How can a small helical protein grip a site where oily and aromatic side chains lie among carboxylates? It must cover nonpolar surface without leaving charged groups stranded from water or a partner. The target here is a bacterial protein containing an L,D-transpeptidase catalytic domain, and the binder is a 63-residue minibinder. All structures and binding effects are computed, not measured.

Target sequence: MKILIIFYLLLISSISYADNSIDIIVVNKSERILYVVKNDKIIKKYEIALGLNPTGHKKKEGDKKTPEGYYFIDGKNSNSKYFLSLHTSYPNFHDKQVSVKNNVNPGEHIAIHGLPSISILSQHLYSKGVDWTDGCIALNNSDMQELWDLTEEGTQIIIKP

Starting binder: MTKEEIREKYSRSFEKFKEFYPDVNEELLDEFIEFLYKNGLSDLSPSRLNKLFFKFYKEYKKR

This is the structural model for those sequences.
């Protein structure tokens, strides 16, 4: 019993260190930059697109706003209509409290994802530096692939104005 | 390390868990501290603690 548990703990620690996954994702909405932080250093920066109504915190389904606040990555989807998707925990506790107080549906399924699964020619329309989502955070597909490979579930994400 | 020492060491992380997660309360945190204590997991970086807490949280929510 104890020997098996020790082997699992050693194995988990070894796998975790070998993975070298990132520590925190920081989204700066006003800059349209997603920062990747590891060992207290910014190691990557990615240009992003936001929701069509990008100013301010998301408060309800359909407002096309990108959330602001403290979240974590709670899912990874390699079979997304947007190439790859990292699902965030929006709405958090505060968001839910506000939504109940205001009697609105706060929305769900705010993610970081790639471009629409359409022709490469049509994808160039989405790479022209404009916000186009319903509230999600979009990267080009090469950046999204790199972020996907670096990110574990449970990774914290901070979304700043 | 005692449970009290673990709670103090990671107190900042635990406050952030309340902000990041929709329904973290003191009962869940007490159980997580007990889990850390029983398994000798008192020397994790904040990043590894966050990812471990996610796994623990998922199991807790199934109950």
């Amino acid at each position: 019993m104890k020997i098996l548990i020790i082997f699992y703990l050693l194995l988990i620690s070894s796998i975790s260190y070998a993975d070298n996954s990132i520590d925190i994702i920081v989204v700066n909405k006003s800059e349209r930059i997603l920062y990747v932080v590891k060992n207290d250093k910014i190691i990557k920066k990615y240009e992003i697109a936001l929701g069509l109504n990008p100013t301010g915190h998301k408060k309800k389904e359909g407002d096309k706003k990108t959330p602001e606040g403290y979240y974590f990555i709670d899912g990874k989807n390699s079979n997304s209509k947007y190439f790859l998707s990292l699902h965030t925990s929006y709405p958090n506790f505060h968001d839910k409290q506000v939504s109940v107080k205001n009697n609105v549906n706060p929305g769900e399924h705010i993610a970081i994802h790639g471009l629409p699964s359409i022709s490469i020619l049509s994808q160039h329309l989405y790479s022209k530096g404009v916000d186009w989502t319903d509230g999600c955070i979009a990267l080009n597909n090469s950046d999204m692939q790199e972020l996907w490979d670096l990110t574990e579930e449970g990774t914290q994400i901070i979304i700043k104005p | 390390m005692t449970k009290e020492e673990i709670r103090e060491k990671y107190s900042r992380s635990f406050e952030k868990f309340k902000e990041f997660y929709p329904d973290v309360n003191e009962e869940l945190l007490d159980e997580f501290i007990e889990f850390l204590y029983k398994n000798g997991l008192s020397d994790l970086s904040p990043s590894r603690l966050n990812k471990l807490f996610f796994k623990f949280y998922k199991e807790y929510k199934k109950r």

Each step edits the best design so far, and only improvements are carried forward.

What would you expect L41→F/K51→G/F54→H to do to binding, if anything? The binder's L41 has no steady contact, K51 hydrogen-bonds to target S21 and the I22 backbone, and F54 rests on target F72, D74, E153 and G154.

Probably weaken it greatly. No reliable pose emerges. Losing both the lysine's bonds and the phenyl ring's packing may be responsible, though the edits cannot be separated.

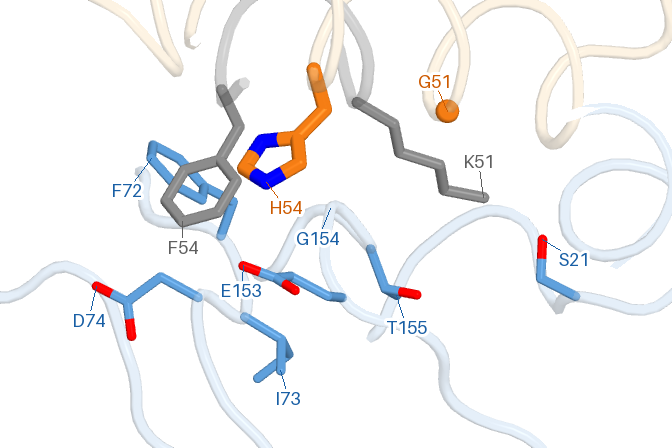
F54→H and K51→G near target S21, F72, D74 and E153, with old side chains gray, new ones orange and target residues blue. Here and below, any dashes link polar atoms that lie close in one sampled model; a bond that most other predictions lack is treated as absent in the text.

What's the predicted effect of F20→S/E34→D/S47→G? The binder's F20 lies against target Y70, Y71, Q156 and I158, E34 has no lasting contact, and S47 hydrogen-bonds to target D23.

Positive, and all three edits stay. S20 meets target F72 and hydrogen-bonds to S89, D34 remains free, and G47 only grazes D23. Binder F17 now reaches target F72, while binder E19 forms a backbone-to-backbone hydrogen bond with target F93. Removing the bulky ring may let the first helix settle differently.

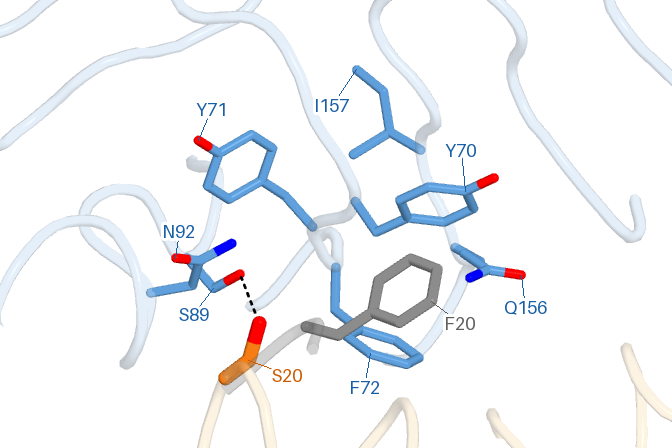
F20→S near target Y70, Y71, F72, S89 and Q156.

Would you expect K58→R to help this binder engage the target? The lysine forms a salt bridge with target E153.

No, it should hinder engagement. R58 finds no steady partner, and binder F17 and S20 leave target F72. The charge is unchanged, so the bridge probably depends on lysine's reach and shape.

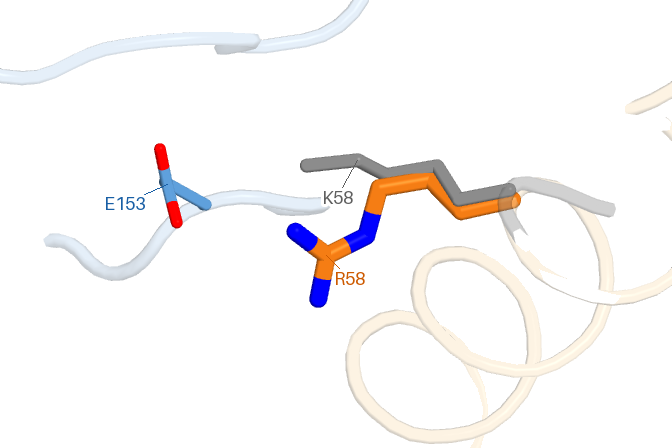
K58→R near target E153.

How might K16→I/S20→V/R48→F change binding strength? The binder's K16 touches target Y70, S20 contacts F72 and S89, and R48 bonds to the target's I15 backbone and pairs with its D19.

Probably weaken it sharply, and no pose can be trusted. Valine and phenylalanine cannot supply the side-chain hydrogen bonds they displace, which is a plausible cause.

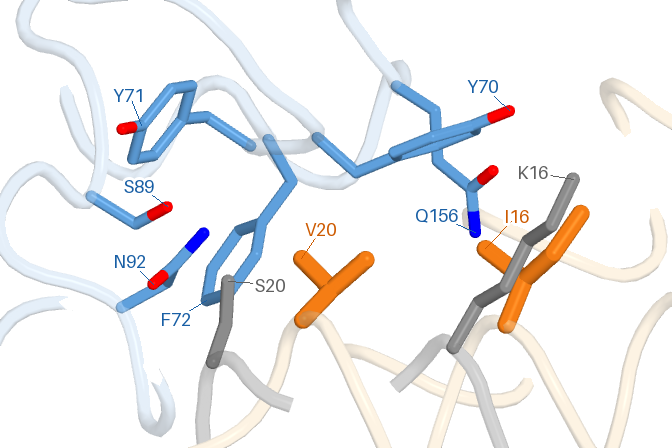
S20→V and K16→I near target Y70, F72 and S89.

What is the modelled effect of F17→Q, which replaces a ring stacked against target F72?

Negative. Q17 merely brushes target Q156, and the pose shifts, with binder S20 leaving target F72 and S89 for Y70 and Y71. The aromatic contact seems to hold this helix in position.

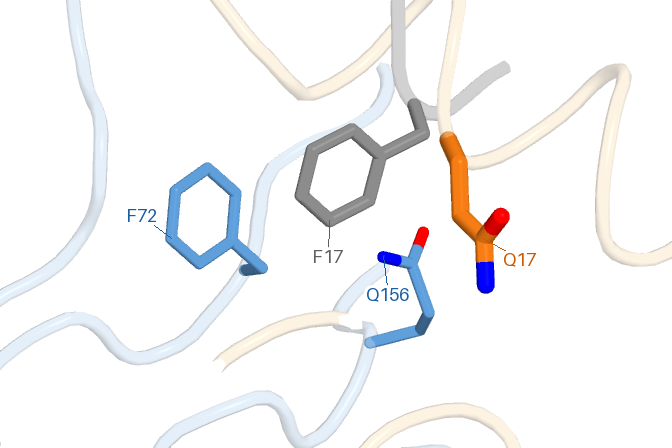
F17→Q near target F72 and Q156.

Should S45→T/F56→L/K58→I help engagement? The binder's S45 grazes target D23, F56 covers target F7, Y8 and L11, and K58 pairs with E153.

No, it is predicted to hinder it. T45 skims target D23 and N39, L56 hardly reaches F7 and L11, and I58 has no partner. Thinner packing and the missing salt bridge could both contribute.

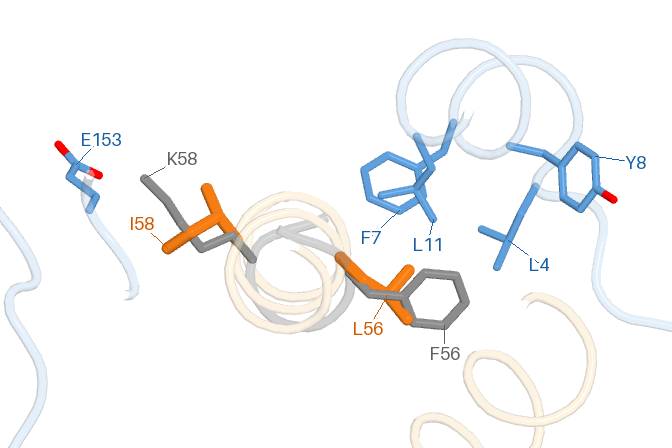
F56→L and K58→I near target F7, Y8, L11 and E153.

What would you expect from K16→L, where the lysine leans on target Y70?

Probably stronger binding, and the edit is kept. L16 touches both Y70 and F72, and binder E19 gains contact with target N92 and a hydrogen bond to the H94 backbone. A branched, uncharged side chain likely suits these two rings better than a charged one.

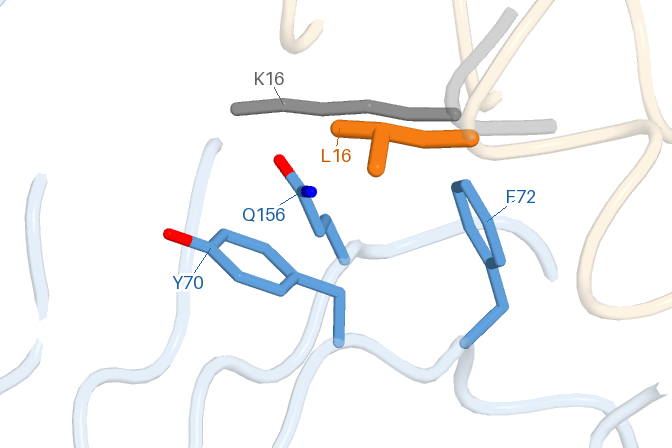
K16→L near target Y70 and F72.

What's the computed effect of F35→N/K55→L/F56→G? Between them, the two phenylalanines cover target F7, Y8, L11 and I12, while K55 touches L11 and pairs with target E152.

Negative. The pose moves: N35 meets target F7, L55 meets L10, and G56 scarcely touches either. Binder L16 and F17 also lose target F72. Stripping two rings from the oily target helix, along with a salt bridge, probably loosens the fit.

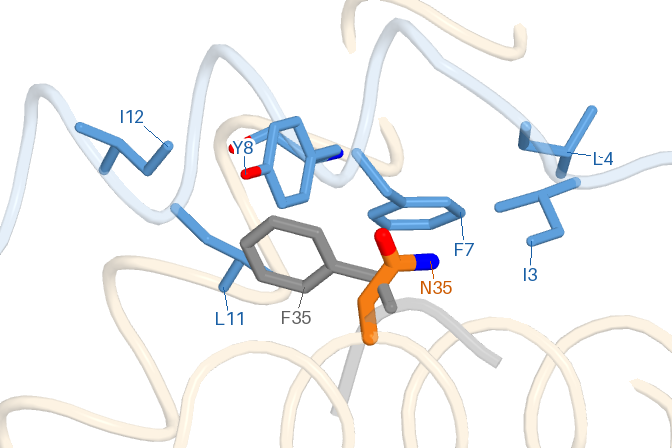
F35→N near target F7, Y8, L11 and I12.

Would you expect E31→D/N39→Q/R48→M to aid engagement? The binder's E31 hydrogen-bonds to target Y8, its N39 rests on I12, and R48 holds the target's I15 backbone and D19.

No, it should hinder it severely. D31 loses Y8, Q39 keeps I12, and M48 lies against target I15 and A18 without polar bonds. Binder K51 loses its own bridge to target D19, so a disrupted charge network is one likely cause.

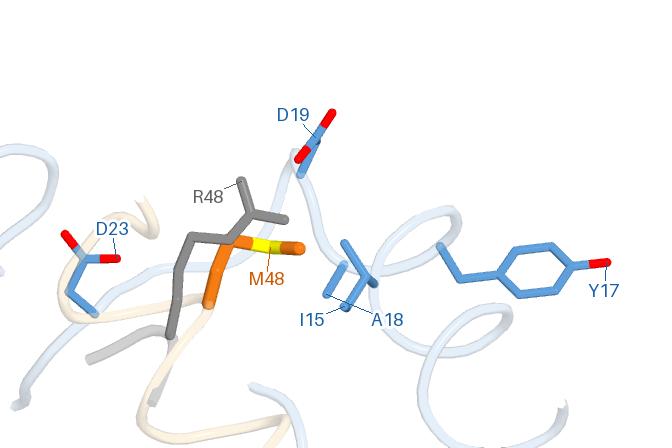
R48→M near target I15, A18 and D19.

What, if anything, might K9→R do to binding, given that this lysine has no steady target contact?

Probably weaken it. R9 makes no contact either, although binder E31 loses its bond to target Y8. The contacts offer no clear explanation.

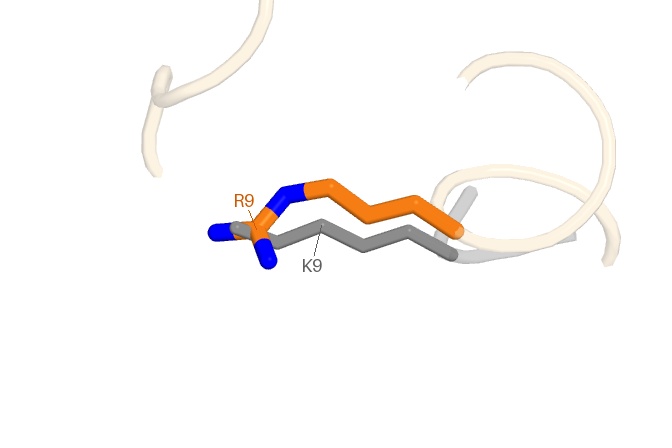
K9→R, with no target residue close enough to draw.

What is the predicted effect of L16→N/K51→I/E59→Y? The binder's L16 spans target Y70 and F72, K51 bridges target D19 and D23 while bonding to S21 and the I22 backbone, and E59 touches F7.

Negative. The pose shifts, N16 keeps only Y70, and I51 touches only target E152. Y59 adds target L4, but that apparently cannot offset the lost packing and polar bonds.

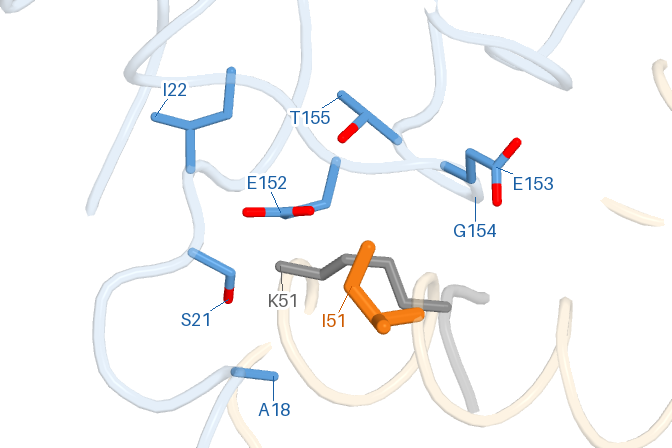
K51→I near target S21, I22 and E152.

Is L16→K/L41→R/R63→L likely to help the binder engage? Its L16 sits on target Y70 and F72, L41 now rests on I15, and R63 grazes L4 and Y8.

No, it should hinder engagement greatly. The binder shifts, with K16 losing F72, R41 losing I15 and L63 just brushing target I3. Charges at two nonpolar contacts probably cost more than undoing the leucine at 16 alone.

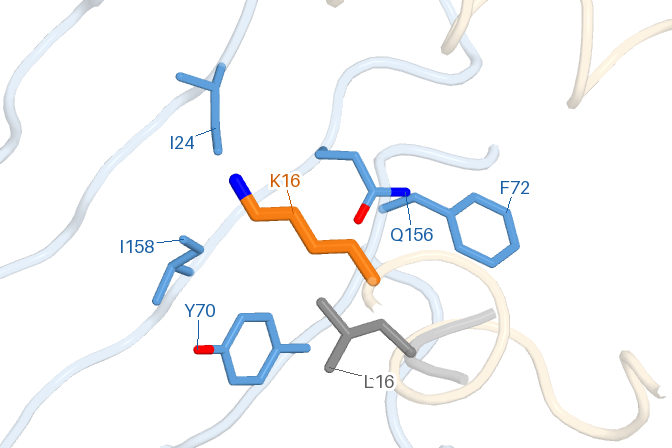
L16→K near target Y70 and F72.

What would you expect L16→I/E31→D/L52→F to do? The binder's L16 contacts target Y70 and F72, E31 bonds to Y8, and L52 lies on L11 and I15.

Probably weaken binding a great deal. I16 keeps both rings, but D31 loses Y8, F52 loses L11, and binder E19 lets go of target N92 and H94. These modest changes do not readily explain so large a drop.

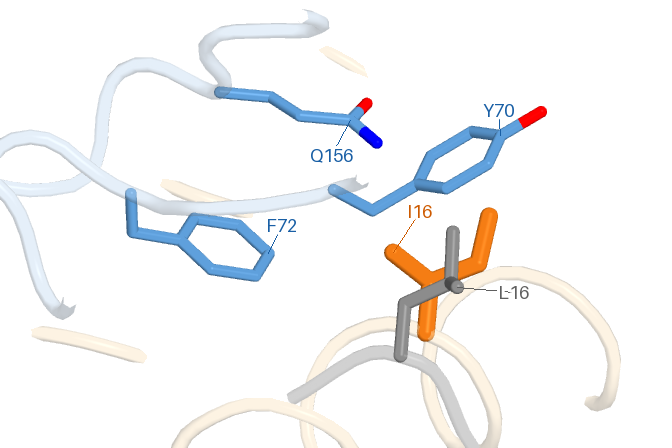
L16→I near target Y70 and F72.

What's the modelled effect of E19→N/Y21→F/N25→S? The binder's E19 engages target N92, F93 and H94, Y21 touches F72 and hydrogen-bonds to D74, and N25 has no stable contact.

Positive, so these edits are retained. N19 preserves the same contacts, F21 nestles against target F72, D74 and S89, and S25 stays free. Closer ring packing or one less negative charge may help. Binder E31 loses target Y8 here too, so that bond seems dispensable.

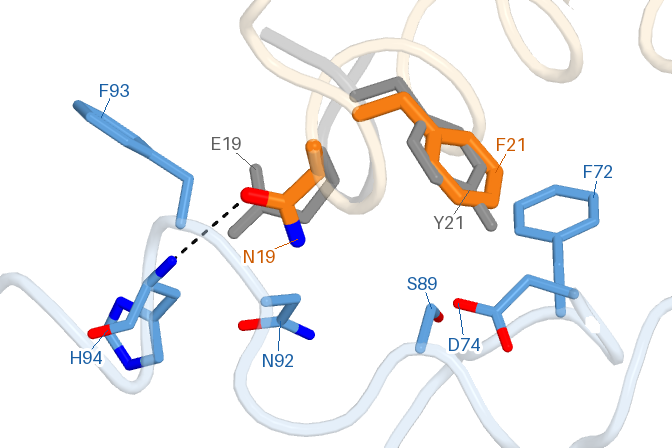
E19→N and Y21→F near target F72, D74, S89, N92, F93 and H94.

Would you expect F35→L/L52→F/E59→Y to improve engagement? The binder's F35 covers target Y8, L11 and I12, L52 touches L11 and I15, and E59 meets F7.

No, predicted engagement seems unaffected, and the edits are dropped. L35 only skims I12, whereas F52 adds I12 and Y59 adds target L4 and Y8. Packing gained may balance packing lost. Evidently phenylalanine can be tolerated at 52.

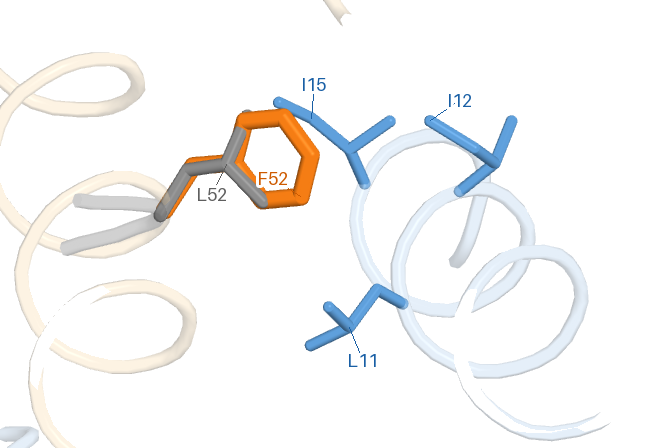
L52→F near target L11, I12 and I15.

How might K18→Q/V24→A/S45→K affect binding, when none of these binder residues has a steady target contact?

Probably strengthen it, and the edits join the best design so far. Q18 and A24 remain uninvolved, while K45 forms a salt bridge with target D40. That new pair is the likeliest reason, though it is not tested alone.

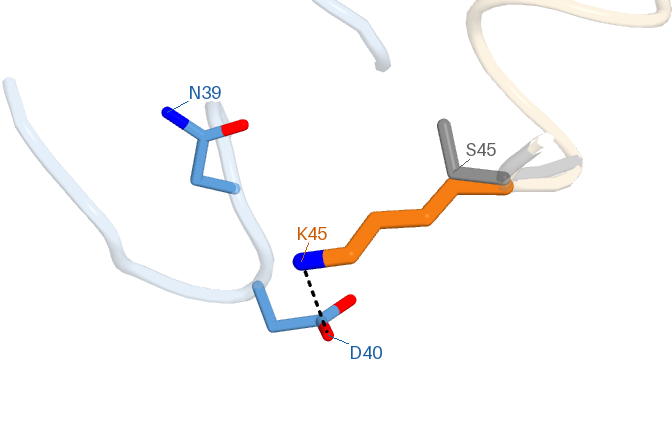
S45→K near target N39 and D40.

What is the computed effect of F17→Y/L41→R/R48→N? The binder's F17 lies on target F72, L41 touches I15, and R48 bonds to the I15 backbone.

Negative, and strongly so. The new tyrosine keeps F72, but R41 and N48 lose I15, the former grazing and the latter contacting the target's own Y17. Binder N19 and S20 also lose hydrogen bonds. Giving up both holds on I15 may unsettle the wider interface.

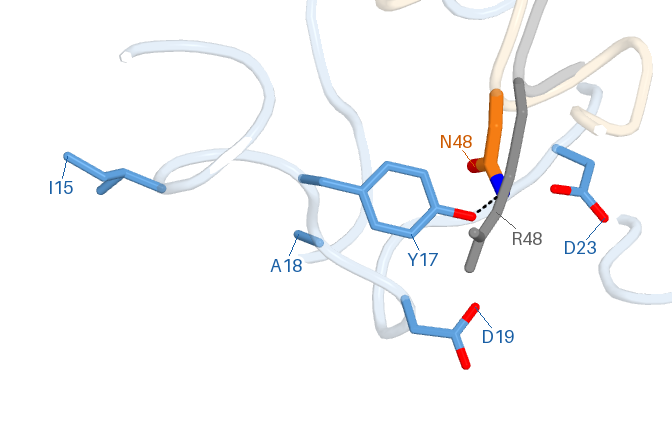
R48→N near target I15, Y17 and D19.

Should K55→D help engagement? The lysine runs along target L11 and pairs with E152.

No, it is expected to hinder it. D55 keeps L11 but loses the bridge, and binder F56 parts from target F7. A carboxylate near E152 likely replaces attraction with repulsion.

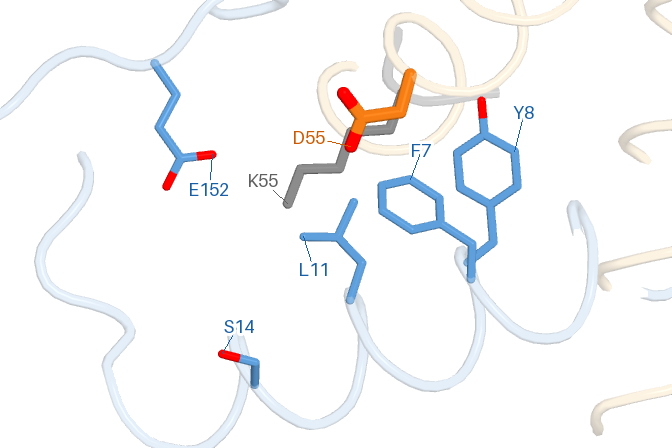
K55→D near target F7, L11 and E152.

The best design overall is the one formed by K18→Q/V24→A/S45→K on top of the earlier retained edits. It has a confidently modelled interface and is predicted to bind far better than the start.

Final binder: MTKEEIREKYSRSFELFQNSFPDASEELLDEFIDFLYKNGLSDLKPGRLNKLFFKFYKEYKKR

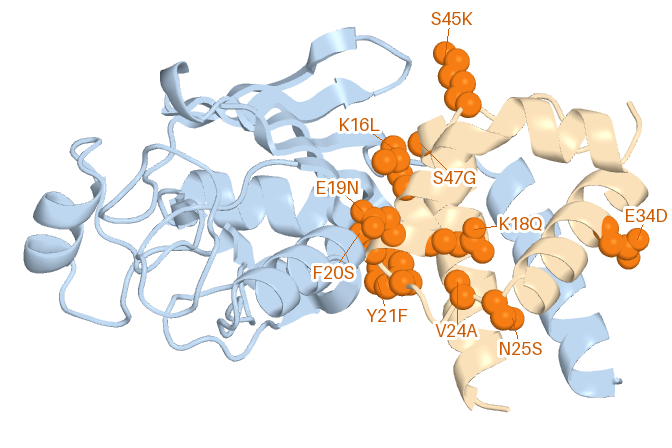
The final complex, with the target pale blue, the binder pale orange and side chains that differ from the start as orange spheres.

So what does this target want? Around its Y70 and F72, the predictions favor leucine at binder position 16 and phenylalanine at 17, each supported by a single edit. Accompanying them are a small serine at 20 that bonds to target S89, an asparagine at 19 beside target N92 to H94, and phenylalanines at 21 and 54. The target's oily helix, from F7 to I15, suits nonpolar side chains at binder positions 35, 41, 52 and 56, with some room to redistribute bulk.

For the acidic groups, the predictions favor binder lysines: 45 for target D40, 51 for D19 and D23, 55 for E152 and 58 for E153. Arginine at 48 holds the target's I15 backbone, and every design replacing it fares far worse, though always with other edits present. Avoid polar replacements at 16, 17 and 41, loss of the ring at 56, an acid at 55, and the assumption that arginine can stand in for lysine.